# Notebook: a nanobody against putative uracil phosphoribosyltransferase from *Prochlorococcus*

The target was putative uracil phosphoribosyltransferase from *Prochlorococcus*; the sequence used may be one domain of it.

Target sequence: MSMTLRVVIPPHPLISHWLSILRIESTPPPIYAAGLAQIGKWLSYEAIRDWIPYKKEKIITKRGQTEGLLVDQAIPIYVLPNMPGGFELWQGARELIPNSTLCIGKIPNSIENTAGVILYWDQICTGKSLLANLKLVKEQGIQQVQIRVITAVASSQGLKDIGELFPELTIYAACIDPEITETNELVPGIGNPLERLNTRMTEQH

Starting nanobody, the first parent sequence: QVQLVETGGGLVQPGGSLRLSCTASGFIFSMSEMTWYRQAPGKQRELVAVIDNSGSYTNYTDSVRGRFTISRDNTKNMVYLQMNSLKPEDTAVYYCNVPLSSSWGQGTQVTVSS

Here is the predicted structure of the unmutated complex.
Amino acid sequence: MSMTLRVVIPPHPLISHWLSILRIESTPPPIYAAGLAQIGKWLSYEAIRDWIPYKKEKIITKRGQTEGLLVDQAIPIYVLPNMPGGFELWQGARELIPNSTLCIGKIPNSIENTAGVILYWDQICTGKSLLANLKLVKEQGIQQVQIRVITAVASSQGLKDIGELFPELTIYAACIDPEITETNELVPGIGNPLERLNTRMTEQH
Amino acid sequence: QVQLVETGGGLVQPGGSLRLSCTASGFIFSMSEMTWYRQAPGKQRELVAVIDNSGSYTNYTDSVRGRFTISRDNTKNMVYLQMNSLKPEDTAVYYCNVPLSSSWGQGTQVTVSS
Repeated sequence: MSMTLRVVIPPHPLISHWLSILRIESTPPPIYAAGLAQIGKWLSYEAIRDWIPYKKEKIITKRGQTEGLLVDQAIPIYVLPNMPGGFELWQGARELIPNSTLCIGKIPNSIENTAGVILYWDQICTGKSLLANLKLVKEQGIQQVQIRVITAVASSQGLKDIGELFPELTIYAACIDPEITETNELVPGIGNPLERLNTRMTEQH
Repeated sequence: QVQLVETGGGLVQPGGSLRLSCTASGFIFSMSEMTWYRQAPGKQRELVAVIDNSGSYTNYTDSVRGRFTISRDNTKNMVYLQMNSLKPEDTAVYYCNVPLSSSWGQGTQVTVSS
């Protein structure tokens, strides 16, 4: 018996704005990258709001002592982006979390079982690569409530398949798209990140 | 750092009710998501219910949906689990926690037996 997968789509016009920029086929690569970063920033802000560990501390100001609220840096947070699109999402959020560790390629084999993990997947198409990484994170003793997934767009079927194996997970998305193509591309989608981020579109002459 | 105290467990007959309470300290309670777990003898600890920081979002595992209600009182720094229509399979030690914690409380024993 399991919980139902939580998908959060924050109703914010800035997220909708940047999503529209990503969808426009003529958006130049630097602006496409900036759009991914903007979506990553605002979704991460929402994703960590009630999740990030923090504590009250006494702090000394120029005008005396007061209480402050600080992120609890004793709890490690690991960030795992897919490449290249998840890396661009993470770029917009990199300064939001003061104690995060960037993981490139895969999560390390030995992380603290108290750790938070944030996965940045620019798109969830079939969900297969995300599932593979979620399984690796689970093997470290990390519970699903310790995980946040940030994605710009996800397919309905990909979310369903993830929810069957990871029903306690929370995914933050800008949008859910209803279909994927035979080549596993979202429709209407935001395009292939390898093509959208590459300024060389071909010189066939 | 995070300290968790669960209370309200006990022995009840099938169909009975219990209300569990949890206090948490070492952080700002009103800003955190809270989760109830349970662990039956010889089984892995499992998620039971989740509540967001404001109380506006709740979720439950299928086996307790409609019977259990998670709630919170941010003025008292308390999270609750109201358990109705209890069944023998609900017998477990119940724990509360936050998403990212280095420790667990002692838990509170719930025993449902005829």

Every structure and every binding outcome below was computed, and none was measured. Numbering runs sequentially along each chain, not by an antibody scheme.

## CDR2 and CDR3 at the target's M3 and W51

Candidate 1 carried N53I + L100D. In CDR2, the binder's N53 had rested against the target's D50. In CDR3, L100 had sat among the target's W51, P53, G116 and Q146. Binding of this binder to the target, given N53I + L100D, was predicted to drop sharply, and the parent sequence was kept. The model could not place the complex reliably, so there were no new contacts to read. A charged aspartate probably suited the largely nonpolar surroundings of L100 poorly, but the share of N53I was not isolated.

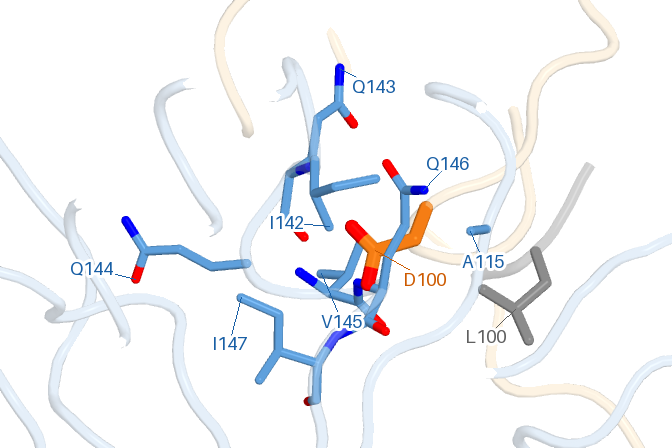
Close-up of L100D laid onto the earlier design's pose, with the old side chain gray, the new one orange and target residues including V145 and Q146 blue. In every panel, a dashed line is a polar contact in that particular model; the text counts only contacts that most of the models share.

Candidate 2 carried N59S alone. The binder's N59, in CDR2, had touched the target's M3, and its side chain had hydrogen-bonded to the backbone of T4. N59S binding outlook: likely negative, a plain predicted loss, so N59 stayed. The serine made only slight contact with the target's T4, P167 and E168. Its shorter side chain probably could not replace the asparagine's hydrogen bond.

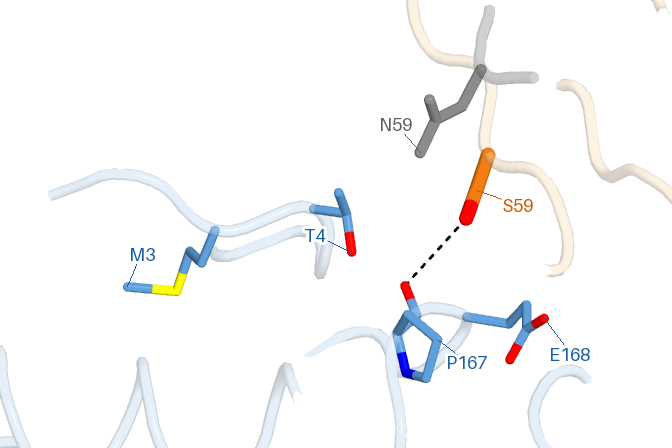
Close-up of N59S with the target's M3, T4, P167 and E168.

## CDR1 beside the target's D50

Candidate 3 carried E33M. The binder's E33 had paired backbone to backbone with the target's D50 and formed a salt bridge with R148, yet its negative charge also sat close to that of D50. Mutant E33M; target binding was predicted to be enhanced, a plain gain, and M33 entered the parent sequence. The methionine kept the backbone pairing and the contact with D50 but gave up the salt bridge. Removing the like charge near D50 probably mattered more than losing R148.

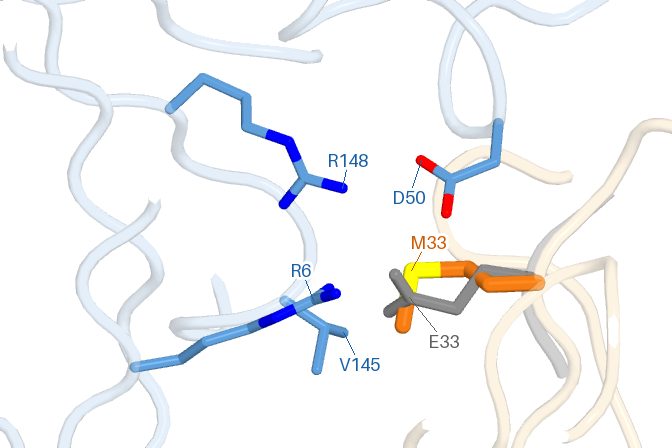
Close-up of E33M with the target's R6, D50, V145 and R148.

## CDR1 and its neighbors, from the target's Y54 to R6

Candidate 4 carried I28V + P99S. In CDR1, the binder's I28 had touched the target's Y54 and L69, with a backbone hydrogen bond to Y54. In CDR3, P99 had lain against W51. Should the binder carry I28V + P99S, its affinity for the target was predicted to fall, plainly, and neither mutation was carried forward. V28 kept Y54 but lost L69 and the hydrogen bond, while S99 made only light contacts around W51. The thinner contact at both sites probably contributed, though their shares could not be separated.

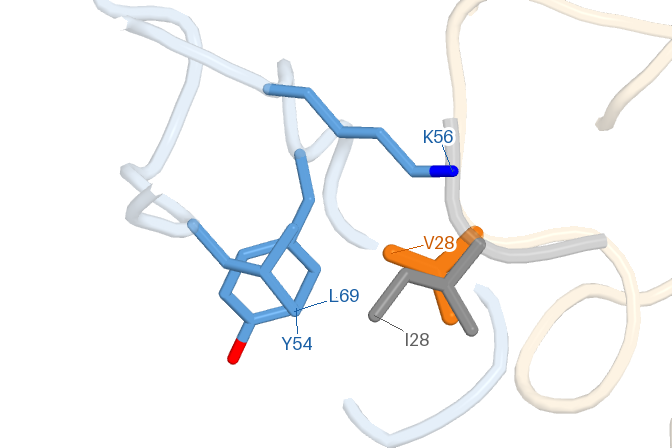
Close-up of I28V with the target's Y54, K56 and L69.

Candidate 5 carried S32Y + Y57N. The binder's S32, in CDR1, had grazed the target's D50 and Y54; Y57, in CDR2, had lain against R6. Introduced into the parent sequence, S32Y + Y57N produced a large predicted loss in binding to the target, and the parent was retained. No dependable placement emerged for either new residue. Asparagine probably made a poor substitute for the aromatic ring beside R6, but the pair left the blame unassigned.

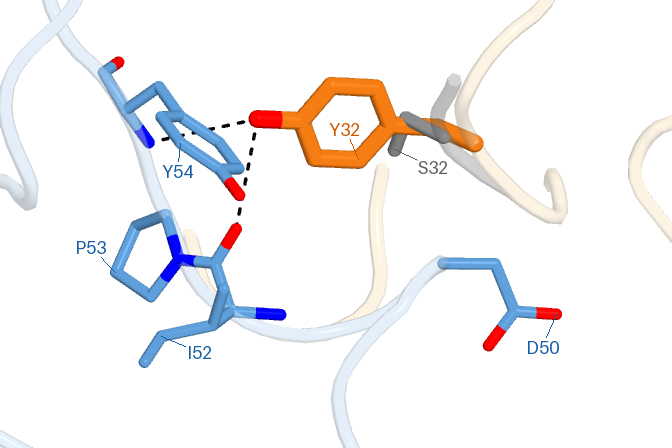
Close-up of S32Y with the target's D50, I52, P53 and Y54.

Candidate 6 carried Y57W + P99I, at two binder positions that had faced the target's R6 and W51 respectively. Binding of this binder to the target, given Y57W + P99I, was predicted to drop, plainly but not drastically, and both original residues stayed. W57 still touched R6, and I99 touched W51 and added V145. These contacts did not explain the loss.

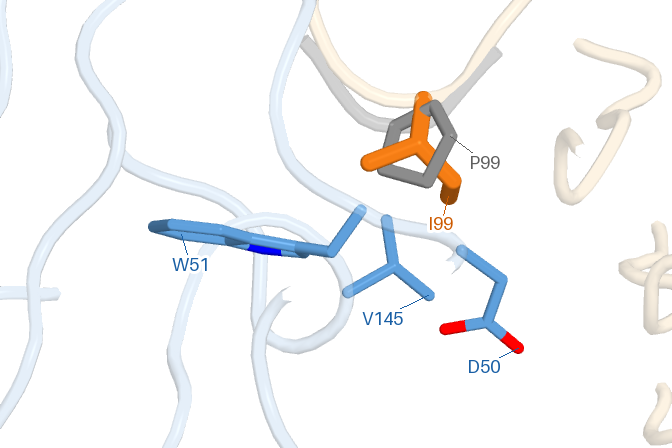
Close-up of P99I with the target's D50, W51 and V145.

Candidate 7 carried I28E + D52G. The binder's I28 had held the target's Y54 and L69, while D52, in CDR2, had formed a salt bridge with R6. I28E + D52G binding outlook: likely neutral, with about the same predicted strength as the parent sequence, which was left unchanged. E28 kept the earlier contacts and gained a salt bridge with the target's K56; G52 had no steady contact. One charge pair was gained and another lost, which may have balanced out.

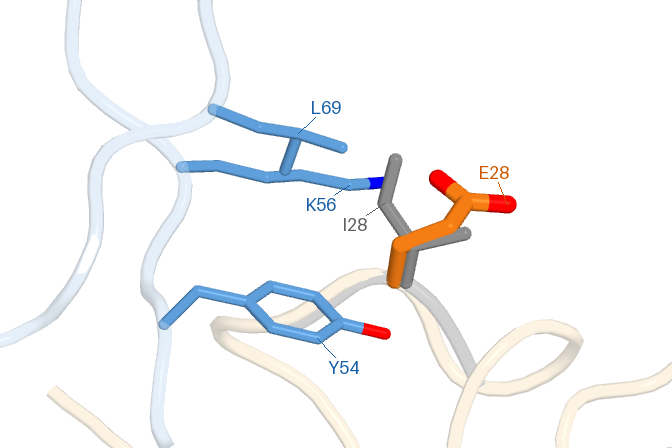
Close-up of I28E with the target's Y54, K56 and L69.

## CDR2 over the target's R6 and M3

Candidate 8 carried Y57F + N59P. The binder's Y57 had lain against the target's R6, and N59 had touched M3 while its side chain bonded to the backbone of T4. Mutant Y57F + N59P; target binding was predicted to be diminished, a plain loss, so neither mutation was kept. F57 still met R6 and P59 still met M3, but the bond to T4 was gone. Proline's side chain cannot make that hydrogen bond, a likely part of the loss; the effect of Y57F remained unresolved.

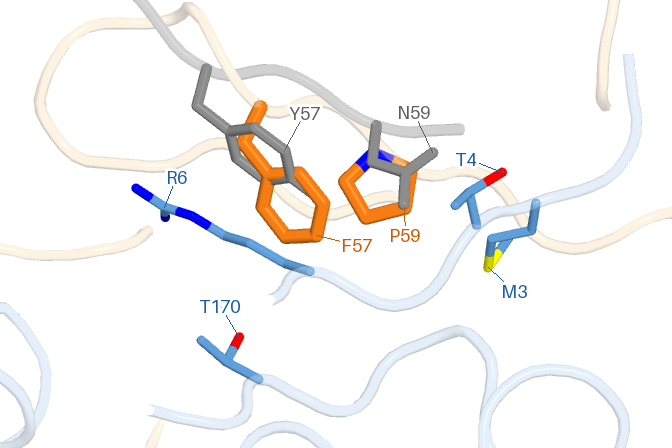
Close-up of Y57F and N59P with the target's M3, T4, R6 and T170.

## CDR3 among the target's W51, P53 and G116

Candidate 9 carried L100T alone. The binder's L100 had again been in contact with the target's W51, P53, G116 and Q146. Should the binder carry L100T, its affinity for the target was predicted to fall steeply, and L100 stayed in the parent sequence. The threonine could not be placed with confidence. Being smaller and more polar than leucine, it probably filled these surroundings less well.

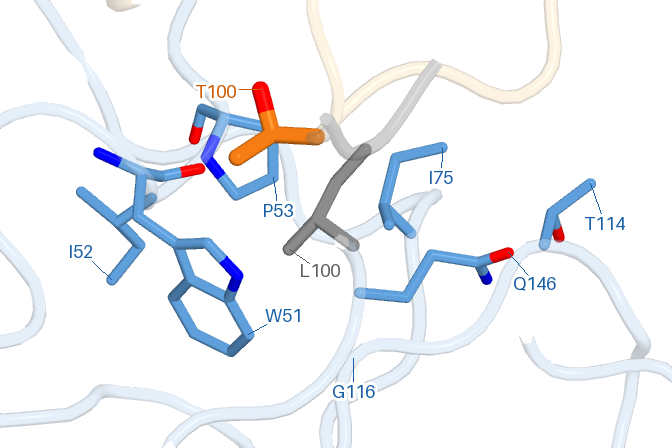
Close-up of L100T laid onto the earlier design's pose, with target residues including W51, P53, G116 and Q146.

## CDR1 along the target's D50 to Y54 stretch

Candidate 10 carried I28V + S32M. The binder's I28 had touched the target's Y54 and L69, with a backbone hydrogen bond to Y54; S32 had only skimmed D50 and Y54. Introduced into the parent sequence, I28V + S32M produced a plain predicted gain in binding to the target, and both mutations were carried forward. V28 preserved all of the isoleucine's listed contacts, while M32 reached D50, W51 and Y54. The longer, nonpolar methionine probably helped by covering more of this surface, although neither mutation was tested alone.

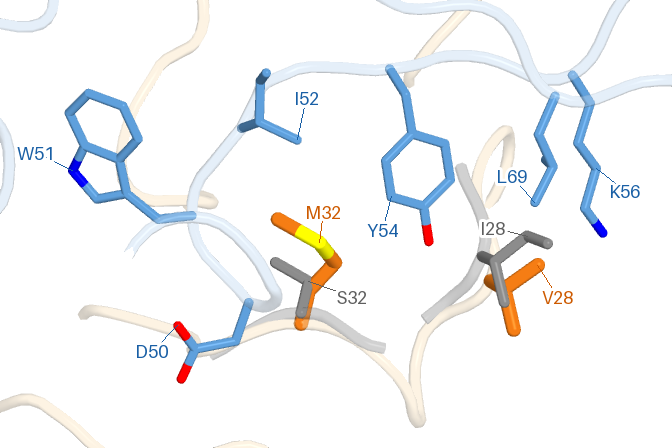
Close-up of I28V and S32M with the target's D50, W51, I52, Y54, K56 and L69.

## CDR2 and CDR3 near the target's R6 and T114

Candidate 11 carried D52N + S101G. The binder's D52 had formed a salt bridge with the target's R6, and S101, in CDR3, had lightly touched I75 and T114. Binding of this binder to the target, given D52N + S101G, was predicted to rise, a plain gain, and both mutations joined the parent sequence. N52 lost the salt bridge and only grazed D50, whereas G101 paired backbone to backbone with T114. That new pairing was a plausible source of the gain, but the two mutations were not separated.

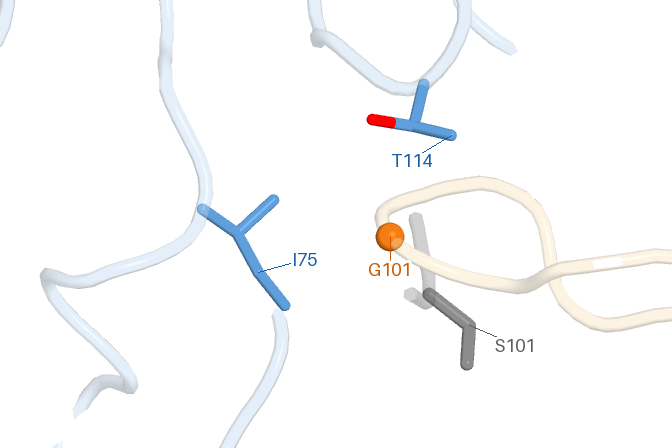
Close-up of S101G with the target's I75 and T114.

## The start of CDR1 near the target's Y54

Candidate 12 carried F27L alone. The binder's F27 had made only slight contact with the target's Y54. F27L binding outlook: likely negative, with a large predicted loss, so F27 was retained. L27 still made slight contact with Y54, while the binder's L47 and D62 lost contacts with the target's M3 and S2. The direct contacts at position 27 did not account for so large a drop.

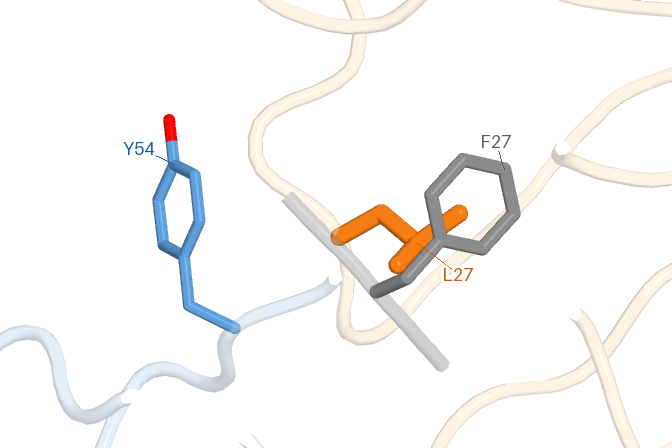
Close-up of F27L with the target's Y54.

## CDR1, CDR2 and the T114 side of CDR3

Candidate 13 carried M32A + G101S. The binder's M32 had spanned the target's D50, W51, I52 and P53, and G101 had held its backbone pairing with T114. Mutant M32A + G101S; target binding was predicted to be diminished, plainly, and the parent sequence stood. A32 only brushed D50, and S101 kept just a light touch on T114. Alanine's small side chain probably left much of the methionine's surface uncovered, though G101S may also have contributed.

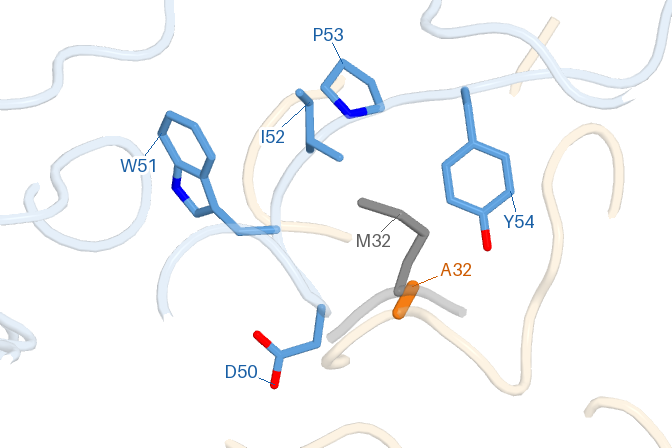
Close-up of M32A with the target's D50, W51, I52, P53 and Y54.

Candidate 14 carried Y57F + G101L. The binder's Y57 had lain against the target's R6, and G101 had paired with T114. Should the binder carry Y57F + G101L, its affinity for the target was predicted to fall, again plainly, and neither mutation was adopted. F57 still met R6, but L101 had no steady contact. The lost backbone pairing was a likely contributor, with the effect of Y57F still unisolated.

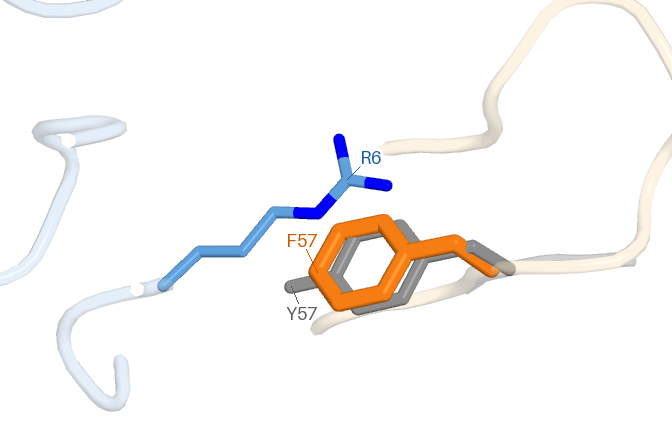
Close-up of Y57F with the target's R6.

Candidate 15 carried N53D + G101R. The binder's N53 had touched the target's D50, and G101 had again paired with T114. Introduced into the parent sequence, N53D + G101R produced a plain predicted loss in binding to the target, and the parent remained in place. D53 gained a salt bridge with R49 but put a like charge near D50; R101 gained a salt bridge with D72 but lost the pairing with T114. The new charge pairs probably did not repay those costs.

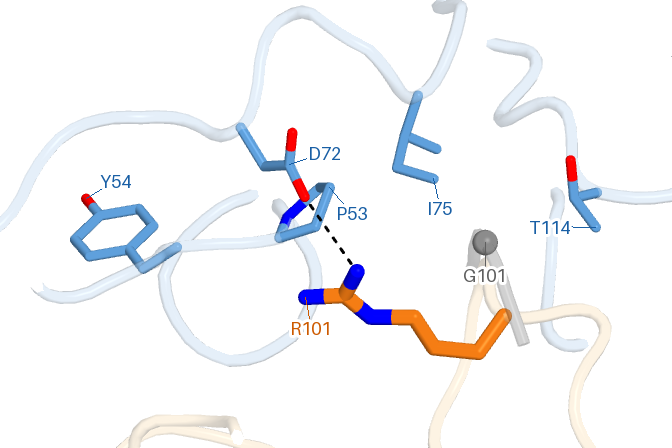
Close-up of G101R with the target's P53, Y54, D72, I75 and T114.

## The assembled interface

The overall best was candidate 11, carrying I28V, S32M, E33M, D52N and S101G relative to the start. Its predicted binding was far better than the starting design's.

Final nanobody sequence: QVQLVETGGGLVQPGGSLRLSCTASGFVFSMMMMTWYRQAPGKQRELVAVINNSGSYTNYTDSVRGRFTISRDNTKNMVYLQMNSLKPEDTAVYYCNVPLGSSWGQGTQVTVSS

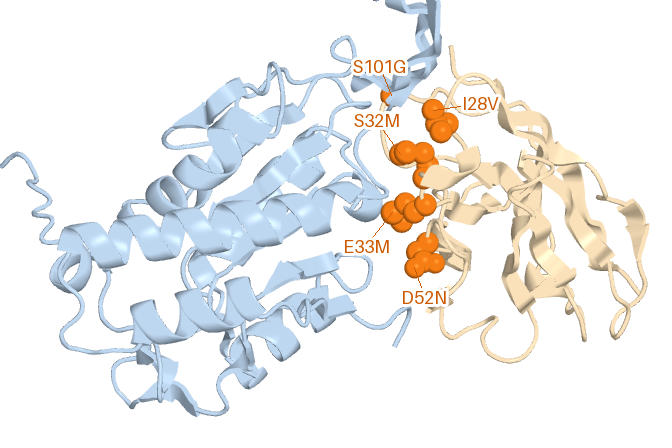
The whole final complex, with the target pale blue, the binder pale orange and the side chains that differ from the start shown as orange spheres.

## What this target wants from a binder

The predictions favor a nonpolar CDR1 surface against the target's D50 to Y54 stretch. M33 had the clearest support, since replacing E33 alone helped; a negative charge there is best avoided. M32 also looked favorable, but its gain and the loss on changing it to alanine both came with partner mutations. V28 was compatible with the best design, without proof that it beat isoleucine.

In CDR3, the predictions favor leucine at 100, beside the target's W51 and P53; threonine alone was enough for a large loss. P99 is worth keeping provisionally, as serine and isoleucine both appeared in weaker pairs. Glycine at 101 accompanied the backbone pairing with T114, and serine, leucine and arginine all lost it, though always alongside another change.

In CDR2, N59 is favored for its side-chain bond to the backbone of the target's T4. Y57 beside R6 and N53 beside D50 are also sensible to retain, but no mutation at either was tested alone. At 52, losing the salt bridge with R6 was tolerated in combination. F27 deserves protection too: its direct contact was slight, yet leucine there brought a large predicted loss.